Target, a glutathione peroxidase from Betaproteobacteria: MTRYMARWALALLFLMPTITFAQTAPPTTPKCSPLLSHTFPRLQDEAPQNLCQYQGKVVLVVNTASFCGFTDQYEDLEKLYAKYKNRGLVVLGFPTNDFGKQEPGTNKEIADFCKNTYDVKFPMFAKSTISGSNANPLFKMLIAKTGTSPKWNFYKYLIDRNGNVVDSYGSLTKPTSSSITKELEKLLGEKI

Starting design, a 63-residue minibinder: SRRNRDDDEEERKEVLEAMRKVLKKQKGVSDKEIRAYMRAARDMDPDEIEDMVIKILQAFQDQ

Co-folded model of the target and the binder:
Amino acid sequence: MTRYMARWALALLFLMPTITFAQTAPPTTPKCSPLLSHTFPRLQDEAPQNLCQYQGKVVLVVNTASFCGFTDQYEDLEKLYAKYKNRGLVVLGFPTNDFGKQEPGTNKEIADFCKNTYDVKFPMFAKSTISGSNANPLFKMLIAKTGTSPKWNFYKYLIDRNGNVVDSYGSLTKPTSSSITKELEKLLGEKI
Amino acid sequence: SRRNRDDDEEERKEVLEAMRKVLKKQKGVSDKEIRAYMRAARDMDPDEIEDMVIKILQAFQDQ
């Protein structure tokens, strides 16, 4: 064998075993579920927020409106968040004008309403379409996984610590209702 | 998740009260109409009550 062929042959043999064993260990943090692998503008300043930051939490996703007969549910959502945040709950609010044109304002006006009227402390996102063919990618997935499209303001989707949608709730179901809190207690008790 | 009879009846009571509250806020719905709607809903399950209330709210947004 020429000196050139011998060097190439040794390099190929070395690379072949290395390629076979080139599997890195998974990250020490939980991998982000497909449901949370989306980025949305934050309500207050439109800063991009990757929902992967909530991986491992129990997540309650809610479509909201400021001028709705259900708007006092902001108070119930805040009570729920305050009670359970230290046990791993996060509430994600998605304002929409899709139902009854009850969210006509700018993101600044919505943010001012949430802060001044209800002192909302859970994450809120920029206004978006959440129903129909133009629904944002999170709500497209929630609808596909549950078979339930939001029909009005303050629909809710409950997501376990592994990123699986486990239930949905309509406008008439308060965030603090027994149907939500009982399921929430179960999910918060589960390990990843 | 399993529910006993008391949990199901508590859920219905909560949904019926939410119905009354939102209809009280709806412009153009009288107290007499609310009582009639509440009577119609009394034997409905929570999902049926939800669907009825959504249809009422949609009807008033078109006025």

The site centered on the target's Phe70, Trp152 and Leu172. From binder helix 1, Val15 and Ala18 lay against target Leu172, and Val22 against target Gly69 and Phe70. From helix 3, Val53 also met Leu172, while Ile54, Leu57, Gln58 and Gln61 gathered around Trp152. Binder Glu50 hydrogen-bonded to the target's Tyr155 and the backbone of its Ser171 and Leu172. Salt bridges joined binder Asp7, Lys25 and Asp51 to target Lys182, Asp72 and Lys151, respectively.

All structures and shifts in binding described here were computed, not measured. Each variant changed only the binder and was compared with the running best, which it replaced only if predicted binding improved.

For Glu11→Phe + Val22→Arg, predicted binding went down. In helix 1, Glu11 had only grazed target Ser179, whereas Phe11 rested on Thr173 and Ser179. Arg22 kept valine's partners, but binder Leu57 lost its contact with target Phe70, and Glu50 its packing against target Leu172. A long, charged side chain may have disturbed this nonpolar patch, though neither change was tested alone.

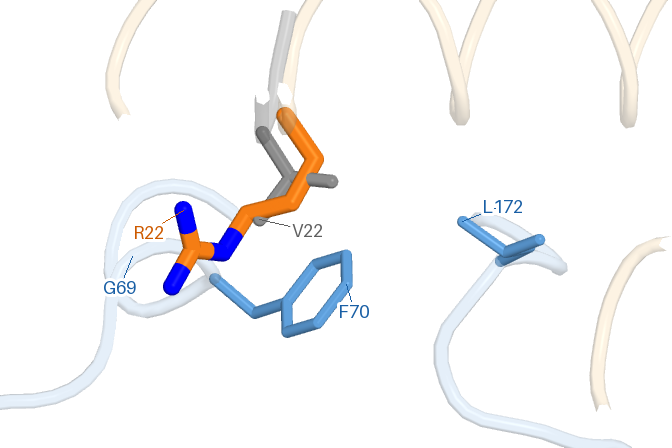
Val22→Arg beside target Gly69, Phe70 and Leu172, with the old side chain gray, the new one orange and target residues blue. Only one of the repeated predictions is pictured each time, with dashes for its possible hydrogen bonds; the description keeps to bonds found in a majority of the models.

Once the binder acquired Arg2→Asn + Ala18→Ser, the modelled complex was more stable, and this variant became the running best. Loop position 2 had no lasting target contact before or after. Ser18 preserved alanine's packing against target Leu172 and added a hydrogen bond to its backbone. That bond was the likelier source of the gain, since a small hydroxyl can reach an exposed backbone group while adding little bulk.

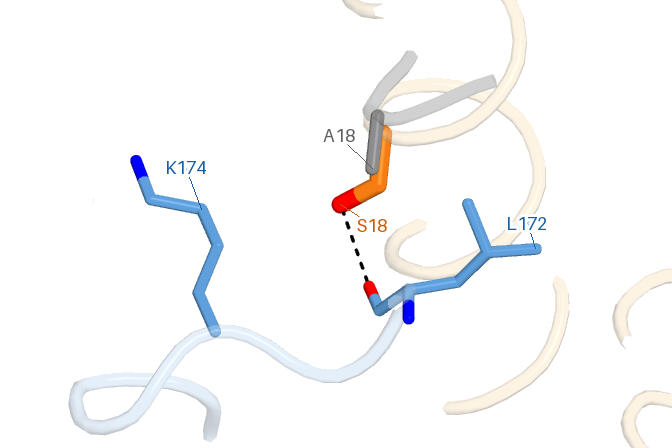
Ala18→Ser with target Leu172 and Lys174.

Glu10→Ile + Ser18→Thr, when placed in the running best, shifted predicted binding unfavorably. Position 10, in helix 1, only brushed target Ser178 either way. Thr18 touched target Phe70 and Leu172 but lacked the backbone hydrogen bond. Threonine also carries a hydroxyl, but its extra methyl may have turned that group away.

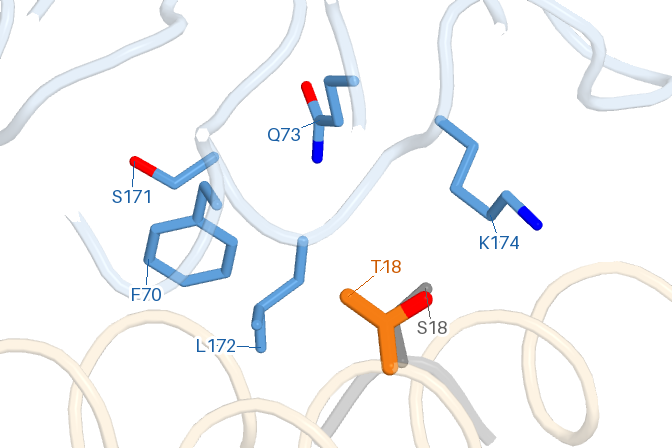
Ser18→Thr among target Phe70, Gln73, Ser171, Leu172 and Lys174.

With Glu14→Leu + Ser18→Glu, computed binding fell. Leu14, in helix 1, gave up glutamate's contact with target Ser177. Glu18 reached further, meeting target Phe70 and Lys174 and hydrogen-bonding to Gln73, but it lost the backbone bond and brought negative charge near target Asp72. The added contacts apparently could not cover those costs.

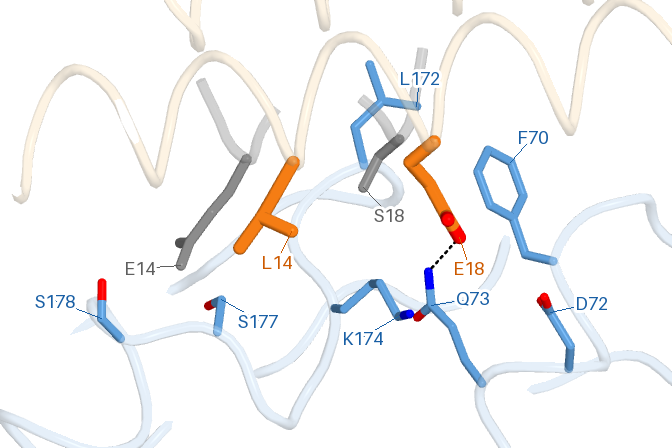
Ser18→Glu and Glu14→Leu with target Phe70, Asp72, Gln73, Leu172, Lys174 and Ser177.

Given Lys25→Glu + Leu57→Phe, the complex was expected to be far less stable. Lys25, in helix 1, had paired with target Asp72 and hydrogen-bonded to the Gly69 backbone. Glutamate lost both interactions and set like charges side by side. Phe57 retained leucine's contacts with target Phe70 and Trp152, so the charge reversal seemed the more probable cause.

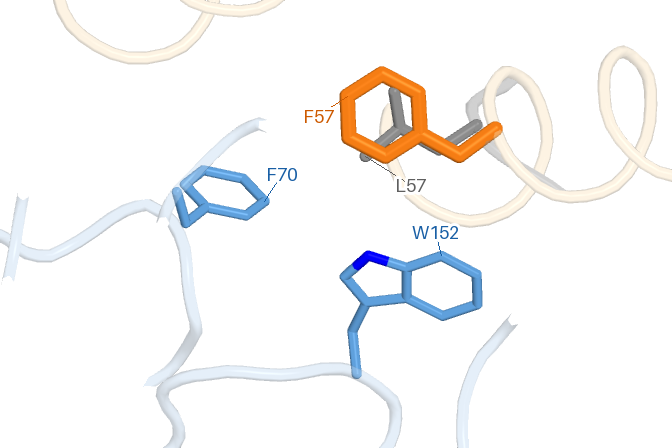
Leu57→Phe with target Phe70 and Trp152.

Introducing Glu14→His + Val22→Phe moved predicted binding sharply downward. His14 gained a hydrogen bond to the backbone of target Lys174, and Phe22 still lay against target Gly69 and Phe70. In helix 3, however, Leu57 parted from target Phe70 and Gln58 from target Trp152. The bulky ring at position 22 may have wedged that helix away.

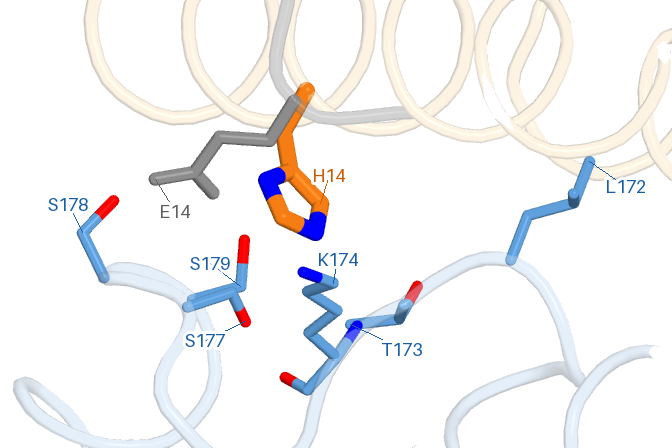
Glu14→His near target Thr173, Lys174, Ser177 and Ser178.

For Glu10→Arg + Glu14→Leu, modelled binding dropped steeply. Neither new side chain held on to the target, and a new hydrogen bond from binder Glu11 to target Ser178 did not compensate. Removing acidic groups and adding a positive one near target Lys182 plausibly made this stretch of helix 1 a poorer electrostatic match.

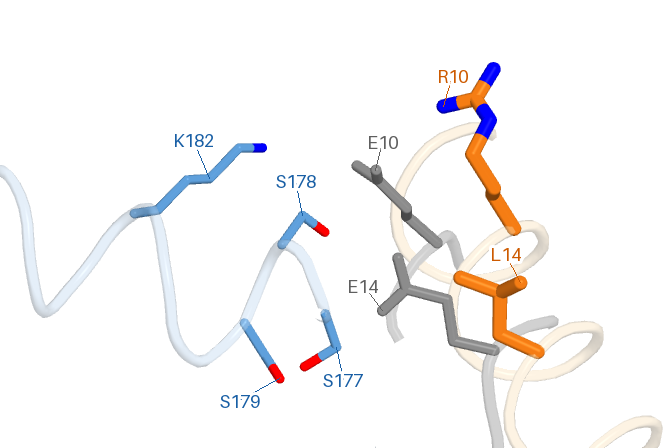
Glu14→Leu and Glu10→Arg with target Ser177, Ser178, Ser179 and Lys182.

When the binder took on Ser18→Phe + Leu57→Arg, the predicted complex became much less stable. The variant could not be placed reliably on the target, so no contacts could explain the result. Chemistry suggested two problems: a large ring where serine had fitted, and a charge where leucine had met the target's aromatic rings.

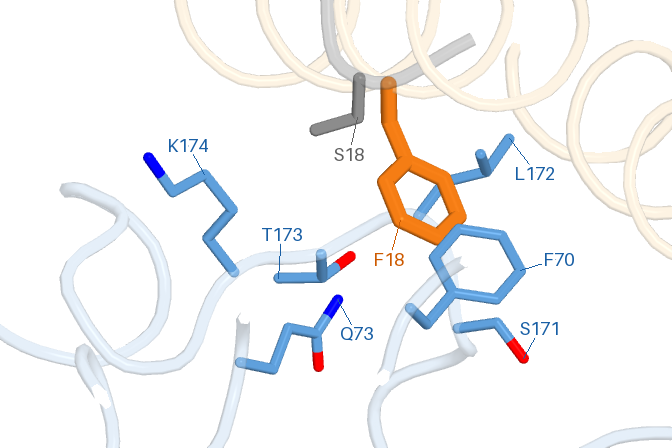
Ser18→Phe laid onto the earlier design's pose, near target Phe70, Gln73, Leu172 and Lys174.

Asp7→Glu + Ala36→Glu, placed in the running best, left predicted binding about where it was and was not kept. Position 7, in helix 1, bridged to target Lys182 with either acid, suggesting that length mattered little there. Position 36, in helix 2, made no sustained target contact.

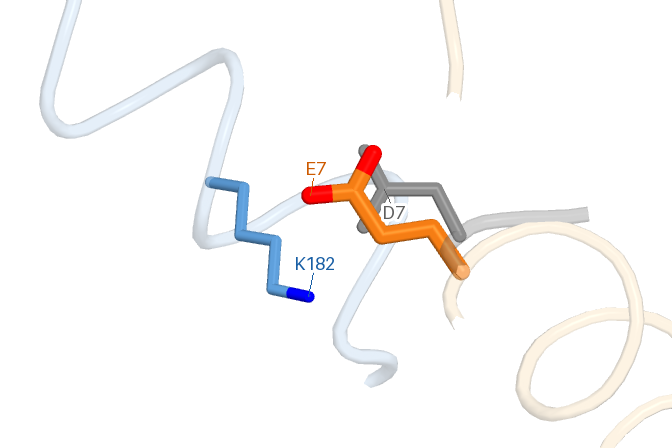
Asp7→Glu with target Lys182.

With Glu50→Asp + Gln61→Asn, computed binding went down. Asp50 kept the hydrogen bonds but no longer nestled against target Gly170, Ser171 and Leu172, while Asn61 stayed against target Trp152. Aspartate is one methylene shorter than glutamate, and that carbon may have helped fill the interface.

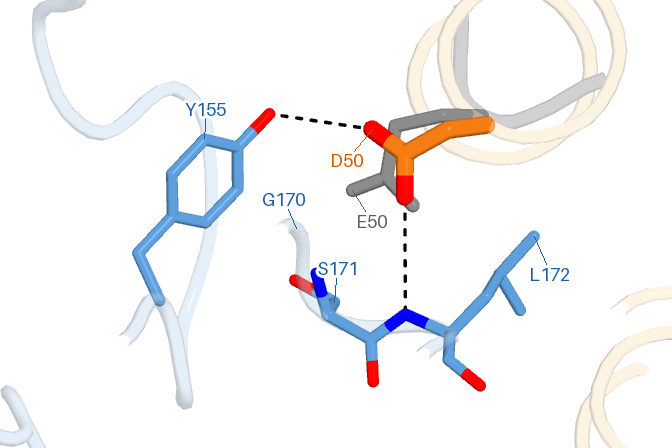
Glu50→Asp with target Tyr155, Gly170, Ser171 and Leu172.

After the binder acquired Glu50→Gln + Gln58→Lys, the complex was predicted to be less stable. Gln50 kept the backbone bonds but exchanged the hydrogen bond to target Tyr155 for one to Thr173. Lys58 lay on target Trp152 as glutamine had, and binder Gln61 gained a bond to target Gln102. The loss suggested that a neutral amide was an imperfect substitute for the carboxylate at position 50.

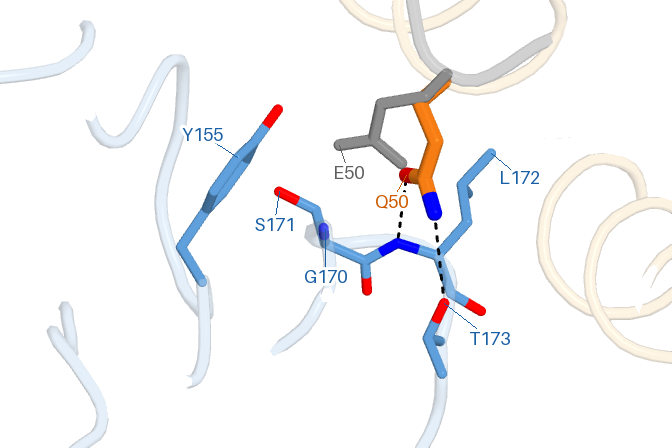
Glu50→Gln with target Tyr155, Gly170, Ser171, Leu172 and Thr173.

Val22→Ala + Leu57→Ser, added to the running best, caused a large unfavorable shift in predicted binding. Ala22 lost touch with target Gly69, and Ser57 with target Phe70. Binder Lys25 and Glu50 also lost their bonds to the target backbone at Gly69 and Leu172, respectively. Shrinking these nonpolar side chains seemed to let the binder settle differently, at the expense of its polar anchors.

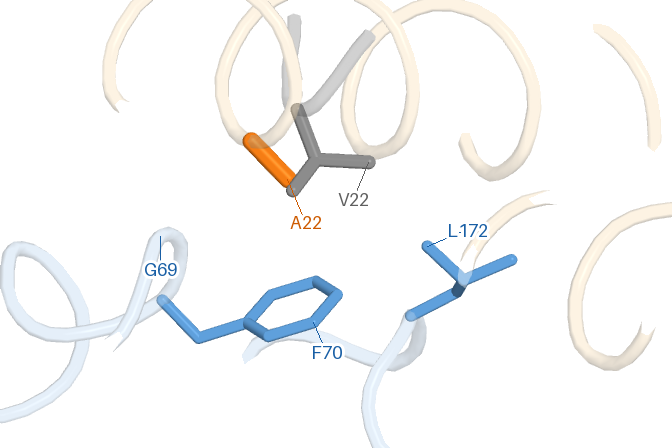
Val22→Ala with target Gly69, Phe70 and Leu172.

For Glu14→Arg + Glu50→Lys, predicted binding fell greatly, and no trustworthy arrangement of the complex emerged to show why. Both changes reversed a charge. Lysine cannot accept hydrogen bonds as glutamate does, which offered one possible reason, but Arg14 could also have contributed.

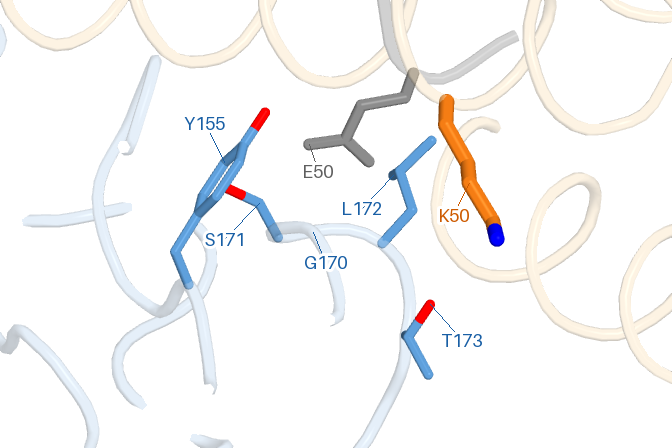
Glu50→Lys laid onto the earlier design's pose, near target Tyr155, Gly170, Ser171 and Leu172.

With Gln58→Lys + Gln61→Asn in the binder, the modelled complex was more stable, and this variant became the running best. Both helix 3 residues stayed against target Trp152, and Asn61 added a hydrogen bond to target Gln102. That bond may have helped, as may lysine's long carbon chain beside the ring. Each change had earlier appeared in a losing variant that also replaced Glu50, which pointed to those replacements as the cause of the losses.

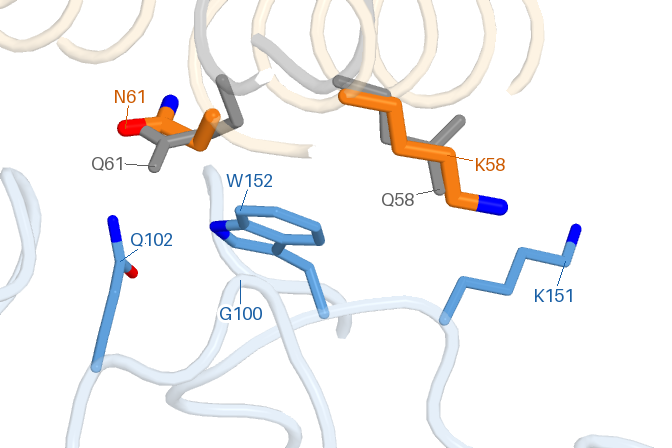
Gln61→Asn and Gln58→Lys with target Gly100, Gln102, Lys151 and Trp152.

Ser1→Gln + Glu50→Asn, when placed in the running best, shifted computed binding unfavorably. Loop position 1 formed no stable contact with either side chain. Asn50 maintained the hydrogen bonds but lost its packing against target Leu172. As with aspartate, the shorter side chain appeared unable to provide both.

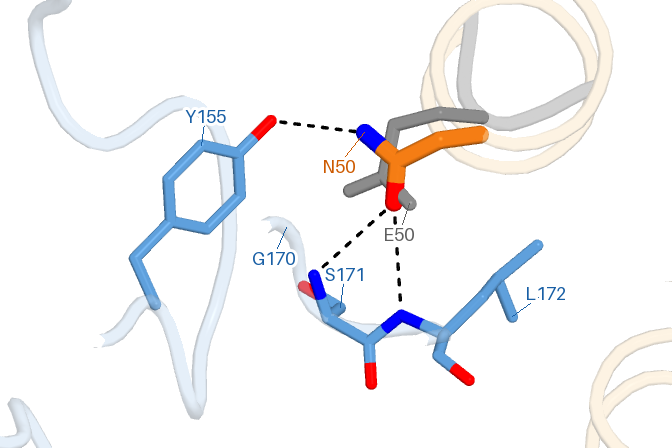
Glu50→Asn with target Tyr155, Gly170, Ser171 and Leu172.

For Glu10→Lys + Met19→Ala, predicted binding stayed roughly put. In the running best, Glu10 now hydrogen-bonded to target Ser178 and paired with Lys182, whereas Lys10 merely leaned on Ser178. Ala19, in helix 1, sat against target Leu172, which methionine had only skimmed. Either the effects offset each other or the lost bonds were worth little; the contacts did not settle which.

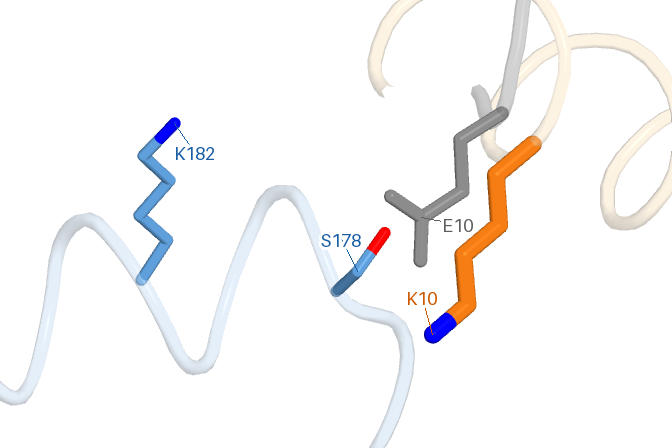
Glu10→Lys with target Ser178 and Lys182.

Given Asp7→Glu + Met19→Ala, the complex was expected to be about as stable as before, so the running best stood. Glu7 preserved the salt bridge to target Lys182, and Ala19 again met target Leu172. Both changes had now appeared in different neutral pairings, suggesting that each was simply tolerated.

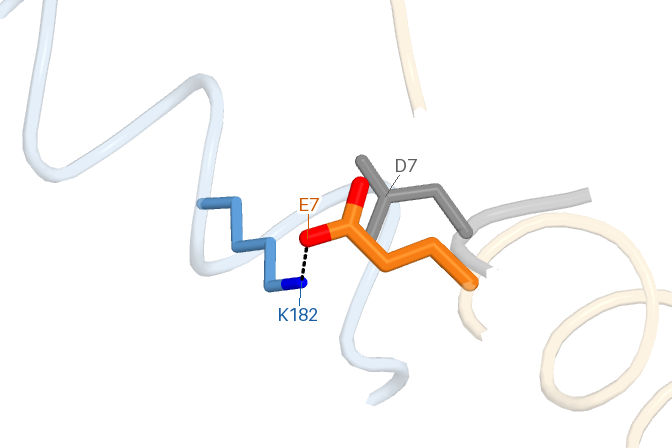
Asp7→Glu beside target Lys182.

The overall best carried Arg2→Asn + Ala18→Ser + Gln58→Lys + Gln61→Asn. It was predicted to bind far better than the starting design, and its interface was modelled with confidence.

Final design: SNRNRDDDEEERKEVLESMRKVLKKQKGVSDKEIRAYMRAARDMDPDEIEDMVIKILKAFNDQ

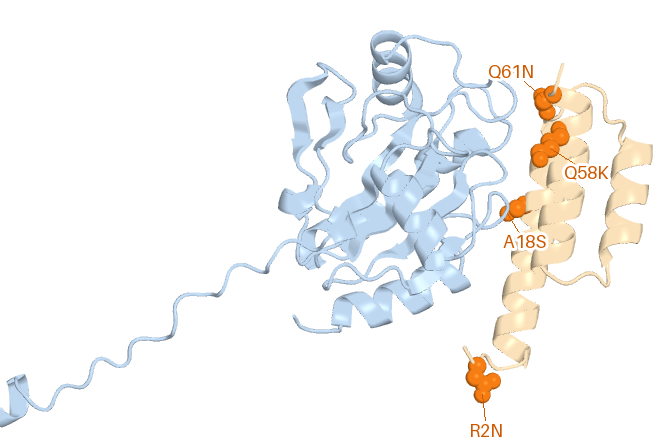
The whole final complex, with the target pale blue, the binder pale orange and side chains that differ from the start as orange spheres.

The predictions favored a binder that covered the target's Phe70, Trp152 and Leu172 with medium-sized nonpolar side chains: Val15, Val22, Val53, Ile54 and Leu57. Around these, they favored a small serine at binder position 18 to bond with the target backbone, glutamate at 50 for both hydrogen bonding and packing, and lysine at 25 opposite target Asp72. Binder Lys58 and Asn61 together suited the edge formed by target Trp152 and Gln102. Acids at binder positions 7, 10 and 14 faced the target's Ser177, Ser178 and Lys182, although position 7 accepted either acid and position 10 tolerated lysine in one pairing.

Because changes came in pairs, the cautions remained inferences. The predictions argued against anything larger than serine at 18, against enlarging or shrinking Val22, against polar or charged replacements for Leu57, against reversing the charge at 25, and against giving up the glutamates at 14 and 50.